# Mutating a nanobody against an Acidilobus HEPN domain-containing protein

The target, a HEPN domain-containing protein from Acidilobus: MSLRYGEELLRSAEKHLKAGLYGISCYESRQAALSSLAMLGARSSHSLREAYAEAVKRGAPRDPQLPACLGVLDSLSIITSDACDDACSDELPGGYEASEATEEDAVKALECARVIIEYVRRALGVPSRPTR

The starting nanobody: QVQLQESGGGLVQAGGSLRLSCAASGSISGLYRMGWYRQAPGKQRELVAAILVSGYTKYANSVKGRFTISRDNAANTVYLQMNSLKPEDTAVYYCNVKAIGLGGGSEDYWGQGTQVTVSS

Structure prediction before any mutation:
């Protein structure tokens, strides 16, 4: 129930990926992960790695597999949002060149969103598979 | 604990090329950004180029079109190909790596620096 919003965004990201709408799919994947981490007490972050850090500070378990996916999703925020996180708000003048999301971007974003949602399910004690 | 091993600096004539390498090793959970900074005598250290784990790149305007950053994610190694070098590119070049710690914090690591000298 409490993860329903993140799971709905994930399903929408899958649908948009199949429809070739890669930018929208990346955005929804990132938002699915971010909204799911919020369930662990991360309230105001625009960065997935900061959201995870807040959750861990509040007692959520550490998971060695999360940092890589947090990095992937945070690095894609450049494509999907006007607001950059720490990964894209570096000292470089002129910013990033505008580019459209690729299918590869959307596939990786979706895979990483699934990893993060499953982590949140485990941390909340919600089953990862349907019960029989 | 990340260790950085830089290589590739030296003396070169204007118009020449150099390739810098920096290999990261040690206990890290996720490298999300690698890059190169430089510092010329009497100047502030400036970011030259950065590459994200997703492969996206950014360049300082002064090097755009001449320098190319790339990375090998499996080897945790970043490269800087420097072409059409100018005397104003003379500086100490530093490798920088940003990683996400196991607890989610952002961690910065710096190389010792390698001298690049471009003679006219």
């Amino acid at each position: 129930m409490s993860l329903r919003y993140g799971e709905e965004l994930l399903r929408s990201a899958e649908k948009h990926l199949k429809a070739g709408l890669y930018g929208i799919s990346c955005y929804e994947s990132r938002q699915a992960a971010l909204s799911s981490l919020a369930m662990l007490g991360a309230r105001s972050s625009h960065s997935l790695r900061e959201a995870y850090a807040e959750a861990v500070k509040r007692g959520a378990p550490r998971d060695p597999q999360l940092p890589a996916c947090l990095g992937v999703l945070d690095s894609l925020s450049i494509i999907t949002s006007d607001a950059c996180d720490d990964a894209c708000s570096d000292e470089l003048p002129g910013g990033y060149e505008a580019s459209e999301a690729t299918e590869e971007d959307a596939v990786k974003a979706l895979e990483c969103a699934r990893v993060i949602i499953e982590y949140v399910r485990r941390a909340l004690g919600v089953p990862s598979r349907p019960t029989r | 604990q990340v260790q950085l091993q830089e290589s590739g600096g030296g003396l070169v004539q204007a118009g020449g090329s150099l390739r810098l390498s920096c290999a990261a090793s040690g206990s890290i959970s996720g490298l999300y950004r690698m890059g190169w900074y430089r510092q010329a005598p009497g100047k502030q250290r400036e970011l030259v180029a950065a590459i994200l784990v997703s492969g996206y790149t950014k360049y300082a305007n002064s090097v755009k079109g001449r320098f190319t950053i790339s990375r090998d994610n499996a080897a945790n190694t970043v490269y800087l190909q420097m072409n059409s070098l100018k005397p104003e590119d003379t500086a100490v070049y530093y490798c920088n790596v940003k990683a996400i710690g196991l607890g989610g914090g952002s961690e910065d690591y710096w190389g010792q620096g390698t001298q690049v000298t471009v003679s006219s």

All structures here are predicted, and every effect on binding comes from a model's scoring of the interface rather than from measurement. Residues are numbered sequentially along each chain, without an antibody numbering scheme.

The site combines a helical surface, including target R49, Y52, P67, G71 and S75, with loops carrying target R62, P64 and E91 to E97. At the start, the nanobody's CDR1 lies against target R49 and G71, CDR2 covers target S75 and Y96, and CDR3 reaches target Y52, P64 and P67. All mutations are in the binder, whose starting sequence is the first running best.

Design 1. Y32F and R33Y in CDR1, L52G in CDR2 and A99R in CDR3 together rank far worse than the start. Originally, binder Y32 rests on target R49, G71 and A87, and binder L52 on target S75 and Y96, while the other two make little contact. The mutant cannot be placed reliably. Removing the leucine side chain may leave a gap, but no mutation is isolated.

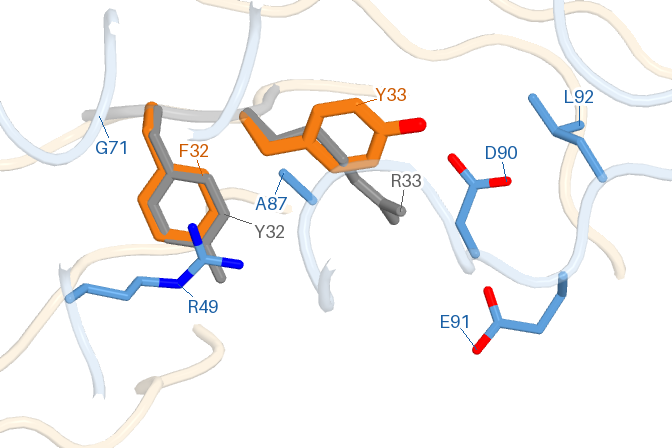
Y32F and R33Y on the earlier pose, with old side chains gray, new ones orange and target residues, including R49, G71 and E91, blue. Here and below, any dashes link polar atoms that lie close in one sampled model; some don't hold up in repeat predictions, and the text doesn't count them.

Design 2. Y56R, in CDR2, is far inferior by the score. The tyrosine lies against target I79 and Y96 and hydrogen-bonds to target D105; with arginine, no dependable complex emerges. A long, charged side chain may be a poor match for this partly nonpolar patch.

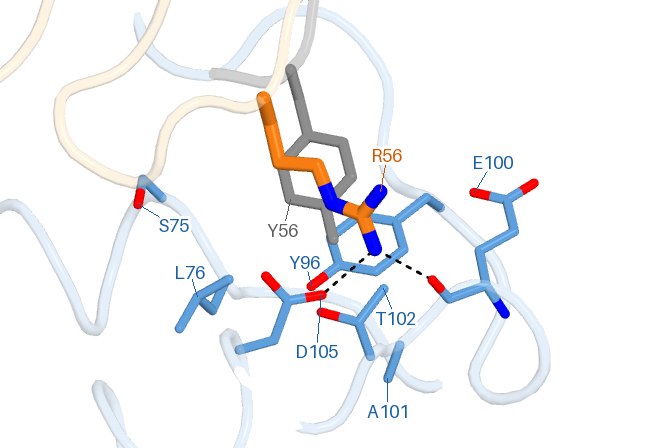
Y56R near target S75, L76, Y96 and D105.

Design 3. The CDR1 mutation R33L ranks far worse. The arginine only grazes target E91, and the leucine's position is uncertain, so the contacts do not explain a drop this large.

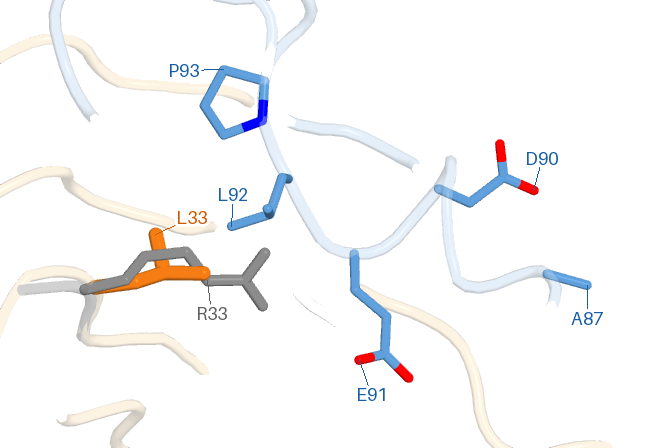
R33L beside target D90, E91 and L92.

Design 4. With G104K in CDR3, the design ranks much worse. The glycine skims target R49, Y52 and A53, and the mutant has no trustworthy pose. Lysine may crowd this helix, and its positive charge could be unwelcome near target R49.

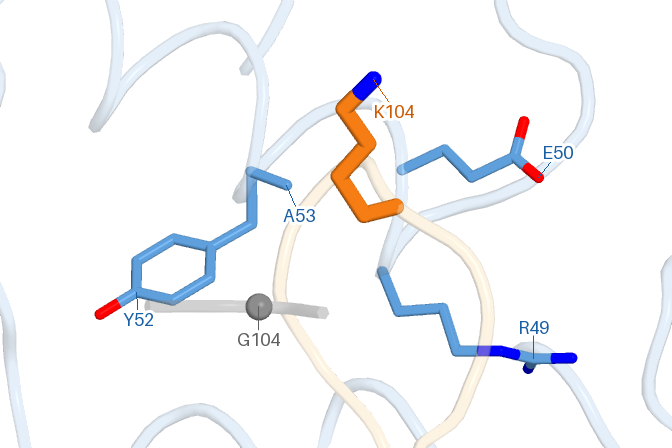
G104K on the earlier pose, with target R49, E50, Y52 and A53.

Design 5. R33H in CDR1, L52F in CDR2, and G104A and G105S in CDR3 give a far inferior score. Binder L52 sits against target S75 and Y96, and both glycines pass close to target A53. Added bulk could interfere at either place, though the model offers no firm arrangement to check.

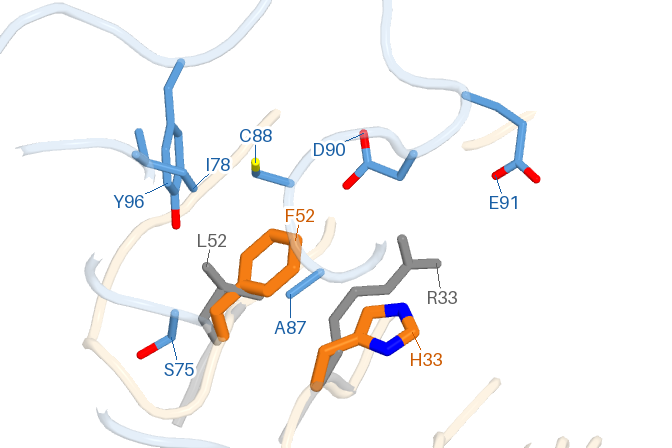
L52F and R33H on the earlier pose, near target S75, E91 and Y96.

Design 6. Combining R33K, L52N, K58Y and G103F across all three CDRs ranks far worse. Binder L52 and K58 both lean on target Y96, and the lysine also meets target L92 and G95. Making one polar and the other aromatic may disturb that packing, but the new contacts are unresolved and the other mutations could matter as much.

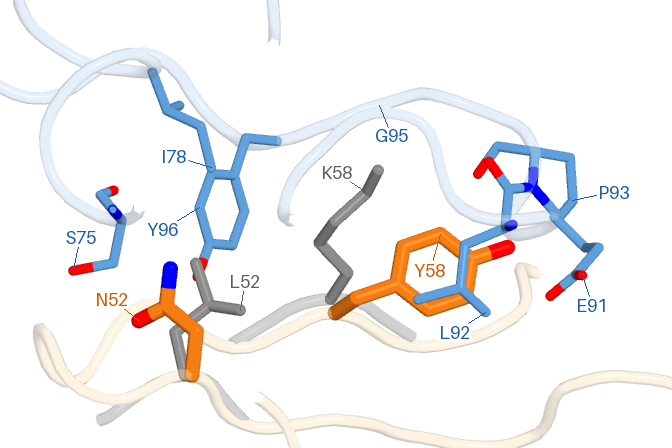
K58Y and L52N on the earlier pose, with target S75, L92, G95 and Y96.

Design 7. L52V and K58W in CDR2, with I100W and L102Y in CDR3, are much inferior by the score. All four change packing residues: binder I100, for instance, fits against target R49, P67 and L70, and binder L102 against target R62 and P64. The mutant finds no convincing fit, perhaps because the rings need more room than the chains they replace.

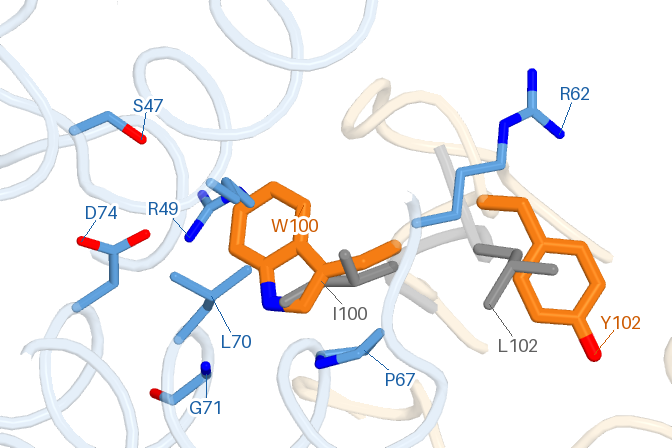
I100W and L102Y on the earlier pose, near target R49, R62, P67 and L70.

Design 8. G103A, in CDR3, ranks better and becomes the running best. Like the glycine, the alanine only brushes target Y52, A53, V56 and R62. The gains appear elsewhere: binder K58 hydrogen-bonds to the backbone of target A87, and binder G105 forms a backbone-to-backbone hydrogen bond with target R49. Alanine allows fewer backbone conformations than glycine, so it may help by steadying the loop.

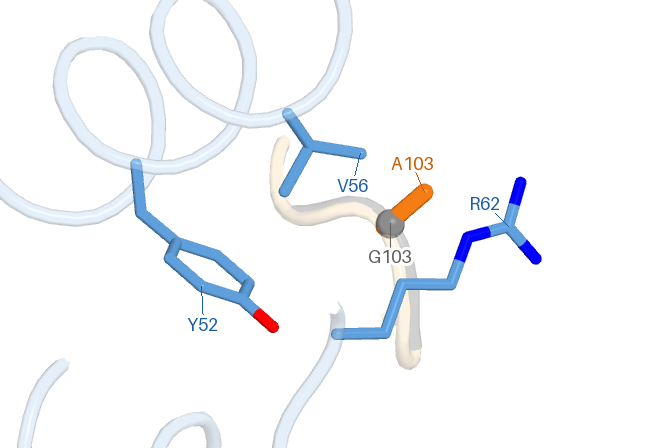
G103A with target Y52, V56 and R62.

Design 9. Y32F, L52I, L102G and the reversion A103G, spread over the three CDRs, rank far worse than the new running best. Binder L102 touches target P64 and hydrogen-bonds through its backbone to target Y52. The mutations turn binder positions 101 to 105 into an unbroken run of glycines, which may leave CDR3 too flexible, although no reliable pose confirms this.

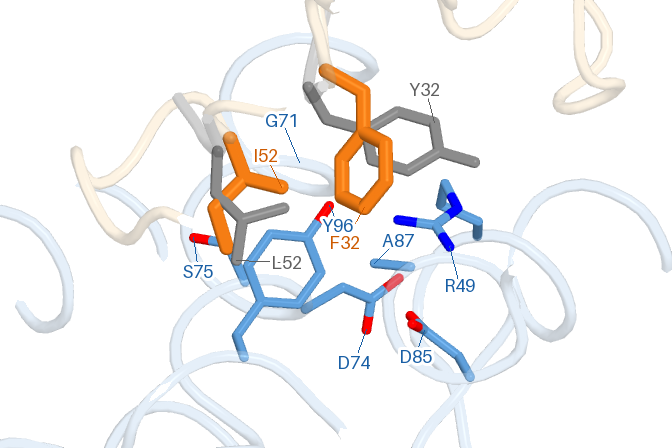
Y32F and L52I near target R49, G71, S75 and Y96.

Design 10. On its own, Y32L in CDR1 is far inferior by the score. The tyrosine spans target R49, G71 and D86, and the model cannot settle the leucine mutant on the target. With its present neighbours, the smaller side chain may fail to replace that packing.

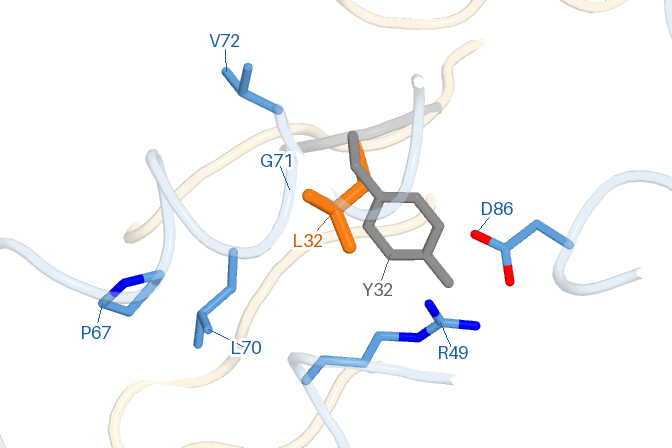
Y32L on the earlier pose, with target R49, G71 and D86.

Design 11. S29L and G30Q in CDR1, Y56T in CDR2 and G104N in CDR3 rank much worse. Binder S29 and G30 lie by target P67, binder G104 lies by target A53, and binder Y56 contacts target I78, I79 and D105. The new interface is undetermined. Enlarging three small residues near the target may cause crowding, but this cannot be separated from the change in CDR2.

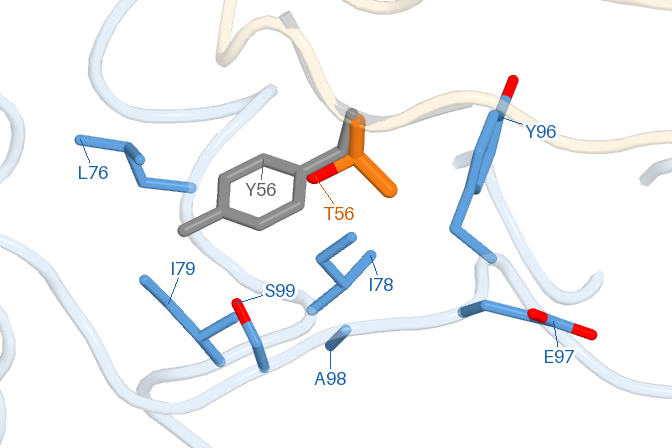
Y56T on the earlier pose, near target I78, I79 and Y96.

Design 12. Y32L and R33L in CDR1, Y56G in CDR2 and S106D in CDR3 are superior by the score, and all four join G103A in the running best. Binder L32 keeps the contacts with target R49 and G71 and exchanges target D86 for L92. Binder R33, which since design 8 has formed a salt bridge with target D90 and a hydrogen bond to target Y96, gives way to a leucine that also meets target L92. Binder G56 gives up the tyrosine's packing and hydrogen bond, while binder D106 forms a salt bridge with target R49, which the serine hardly reached.

Elsewhere, binder L52 gains target I78 and binder A103 settles against target R62. Binder L47, in the framework, loses target D90 and L92, and binder K58 loses its bond to target A87. Y32L and R33L each ranked far worse alone, so context matters. A shared hydrophobic patch on target L92 and the new charge pair are plausible contributors, but neither is isolated.

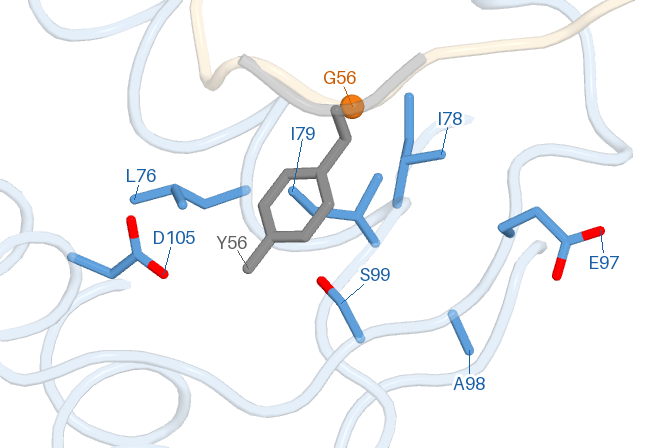
Y56G with target I78, I79 and D105.

Design 13. L32Y and L33F in CDR1, plus A103G and D106S in CDR3, rank far worse than this running best. They replace both leucines on target L92, the methyl group on target R62 and the charge paired with target R49. No credible complex is predicted, and any of these losses could contribute.

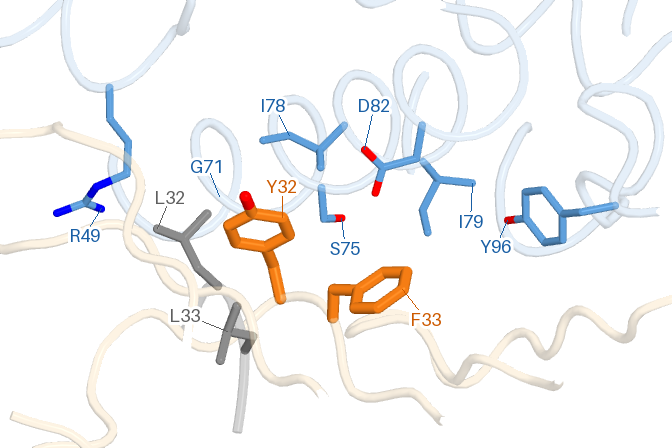
L32Y and L33F near target R49, G71, S75 and Y96.

Design 14. A103L, in CDR3, is much inferior by the score. The alanine rests on target R62, whereas the leucine has no consistent target contact and the nanobody adopts a different pose. Since alanine also outranks glycine, this position seems to suit a methyl group but not much more.

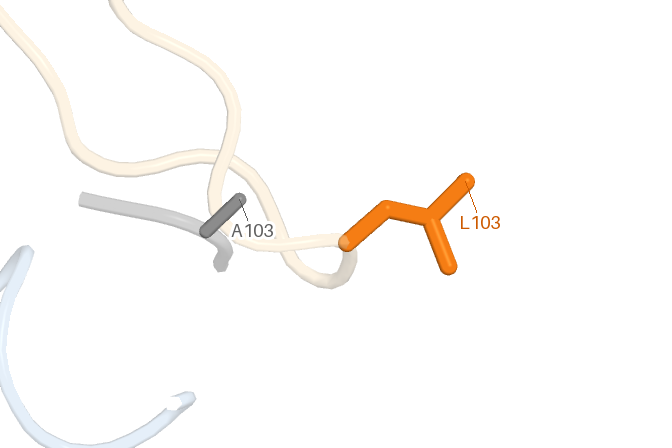
A103L with the old binder laid onto the new pose and no target residue close enough to draw.

Design 15. The CDR1 mutation L32I ranks far worse. Isoleucine keeps target R49 but trades target G71 and L92 for S75. Binder A50 also leaves target Y96, and binder S54 loses its backbone-mediated hydrogen bonds with target S75. The two side chains are isomers, so branching nearer the backbone may be enough to shift neighbouring CDR2.

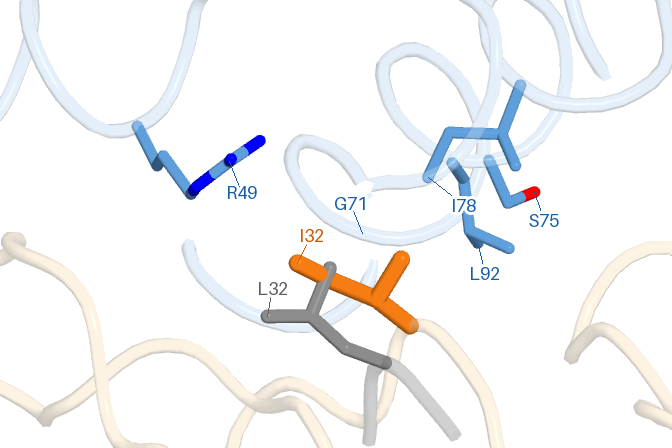
L32I with target R49, G71, S75, I78 and L92.

Design 16. G30Y, L31P and L33D in CDR1, with S54T in CDR2, give a far inferior score. Binder L33 lies on target L92, and binder S54 hydrogen-bonds to target S75. The mutant's placement is unclear. Aspartate puts a charge at a hydrophobic contact, proline may distort CDR1 and threonine may crowd the serine's site, but these effects cannot be told apart.

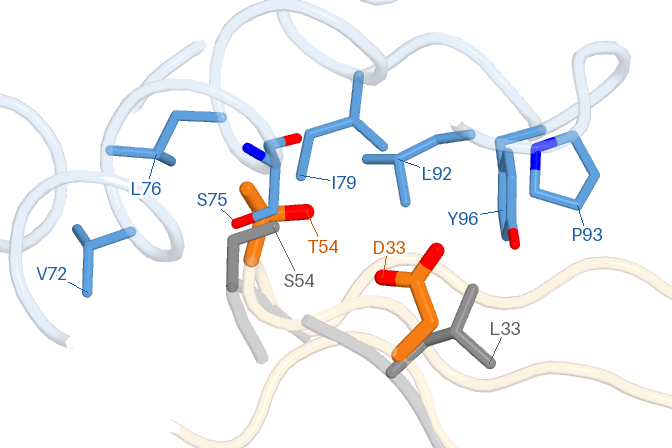
S54T and L33D on the earlier pose, near target S75, L76 and L92.

Design 17. G30I and L32Q in CDR1, L52W in CDR2 and G101M in CDR3 rank much worse. Both glycines lie close to target P67, binder L32 meets target L92, and binder L52 nestles among target S75, I78 and Y96. Extra bulk or the polar glutamine may disrupt this fit, though the prediction is too uncertain to show new contacts.

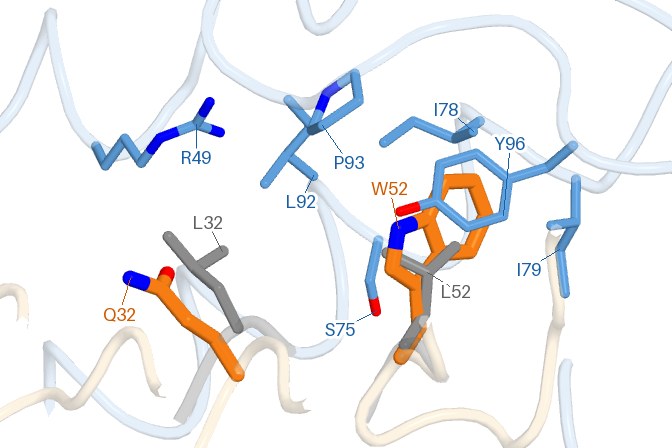
L52W and L32Q on the earlier pose, with target R49, I78, L92 and Y96.

Design 12 is the overall best, carrying Y32L, R33L, Y56G, G103A and S106D. It ranks far better than the start, and its interface is predicted with moderate confidence.

Its sequence: QVQLQESGGGLVQAGGSLRLSCAASGSISGLLLMGWYRQAPGKQRELVAAILVSGGTKYANSVKGRFTISRDNAANTVYLQMNSLKPEDTAVYYCNVKAIGLAGGDEDYWGQGTQVTVSS

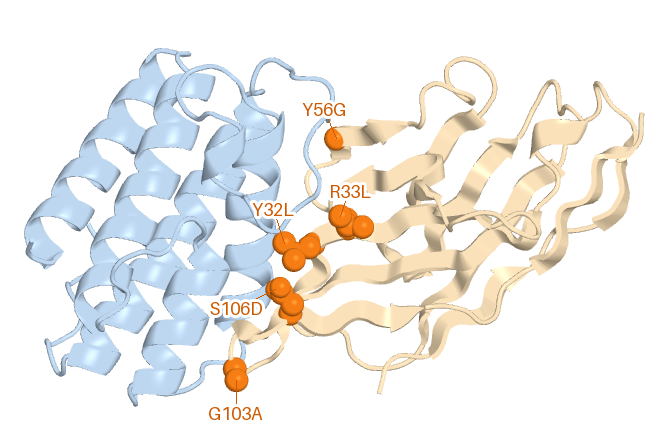
The whole final complex, with the target pale blue, the binder pale orange and side chains that differ from the start as orange spheres.

Against this target, the predictions favor medium-sized aliphatic side chains at the main packing positions: binder L32 and L33 together on target L92, binder L52 against target I78 and Y96, binder I100 on target P67 and L70, and binder L102 on target P64. Around them, they favor serine at binder position 54 to hydrogen-bond with target S75, lysine at 58 along target G94 to Y96, alanine at 103 against target R62, and aspartate at 106 opposite target R49.

They disfavor isoleucine at binder position 32, arginine at 56, leucine at 103 and lysine at 104. Combinations that put new aromatic rings at packing positions also rank poorly, though the blame there is less certain. The CDR1 leucines are favored only as part of a set with binder G56 and D106, so the predictions support keeping those four together.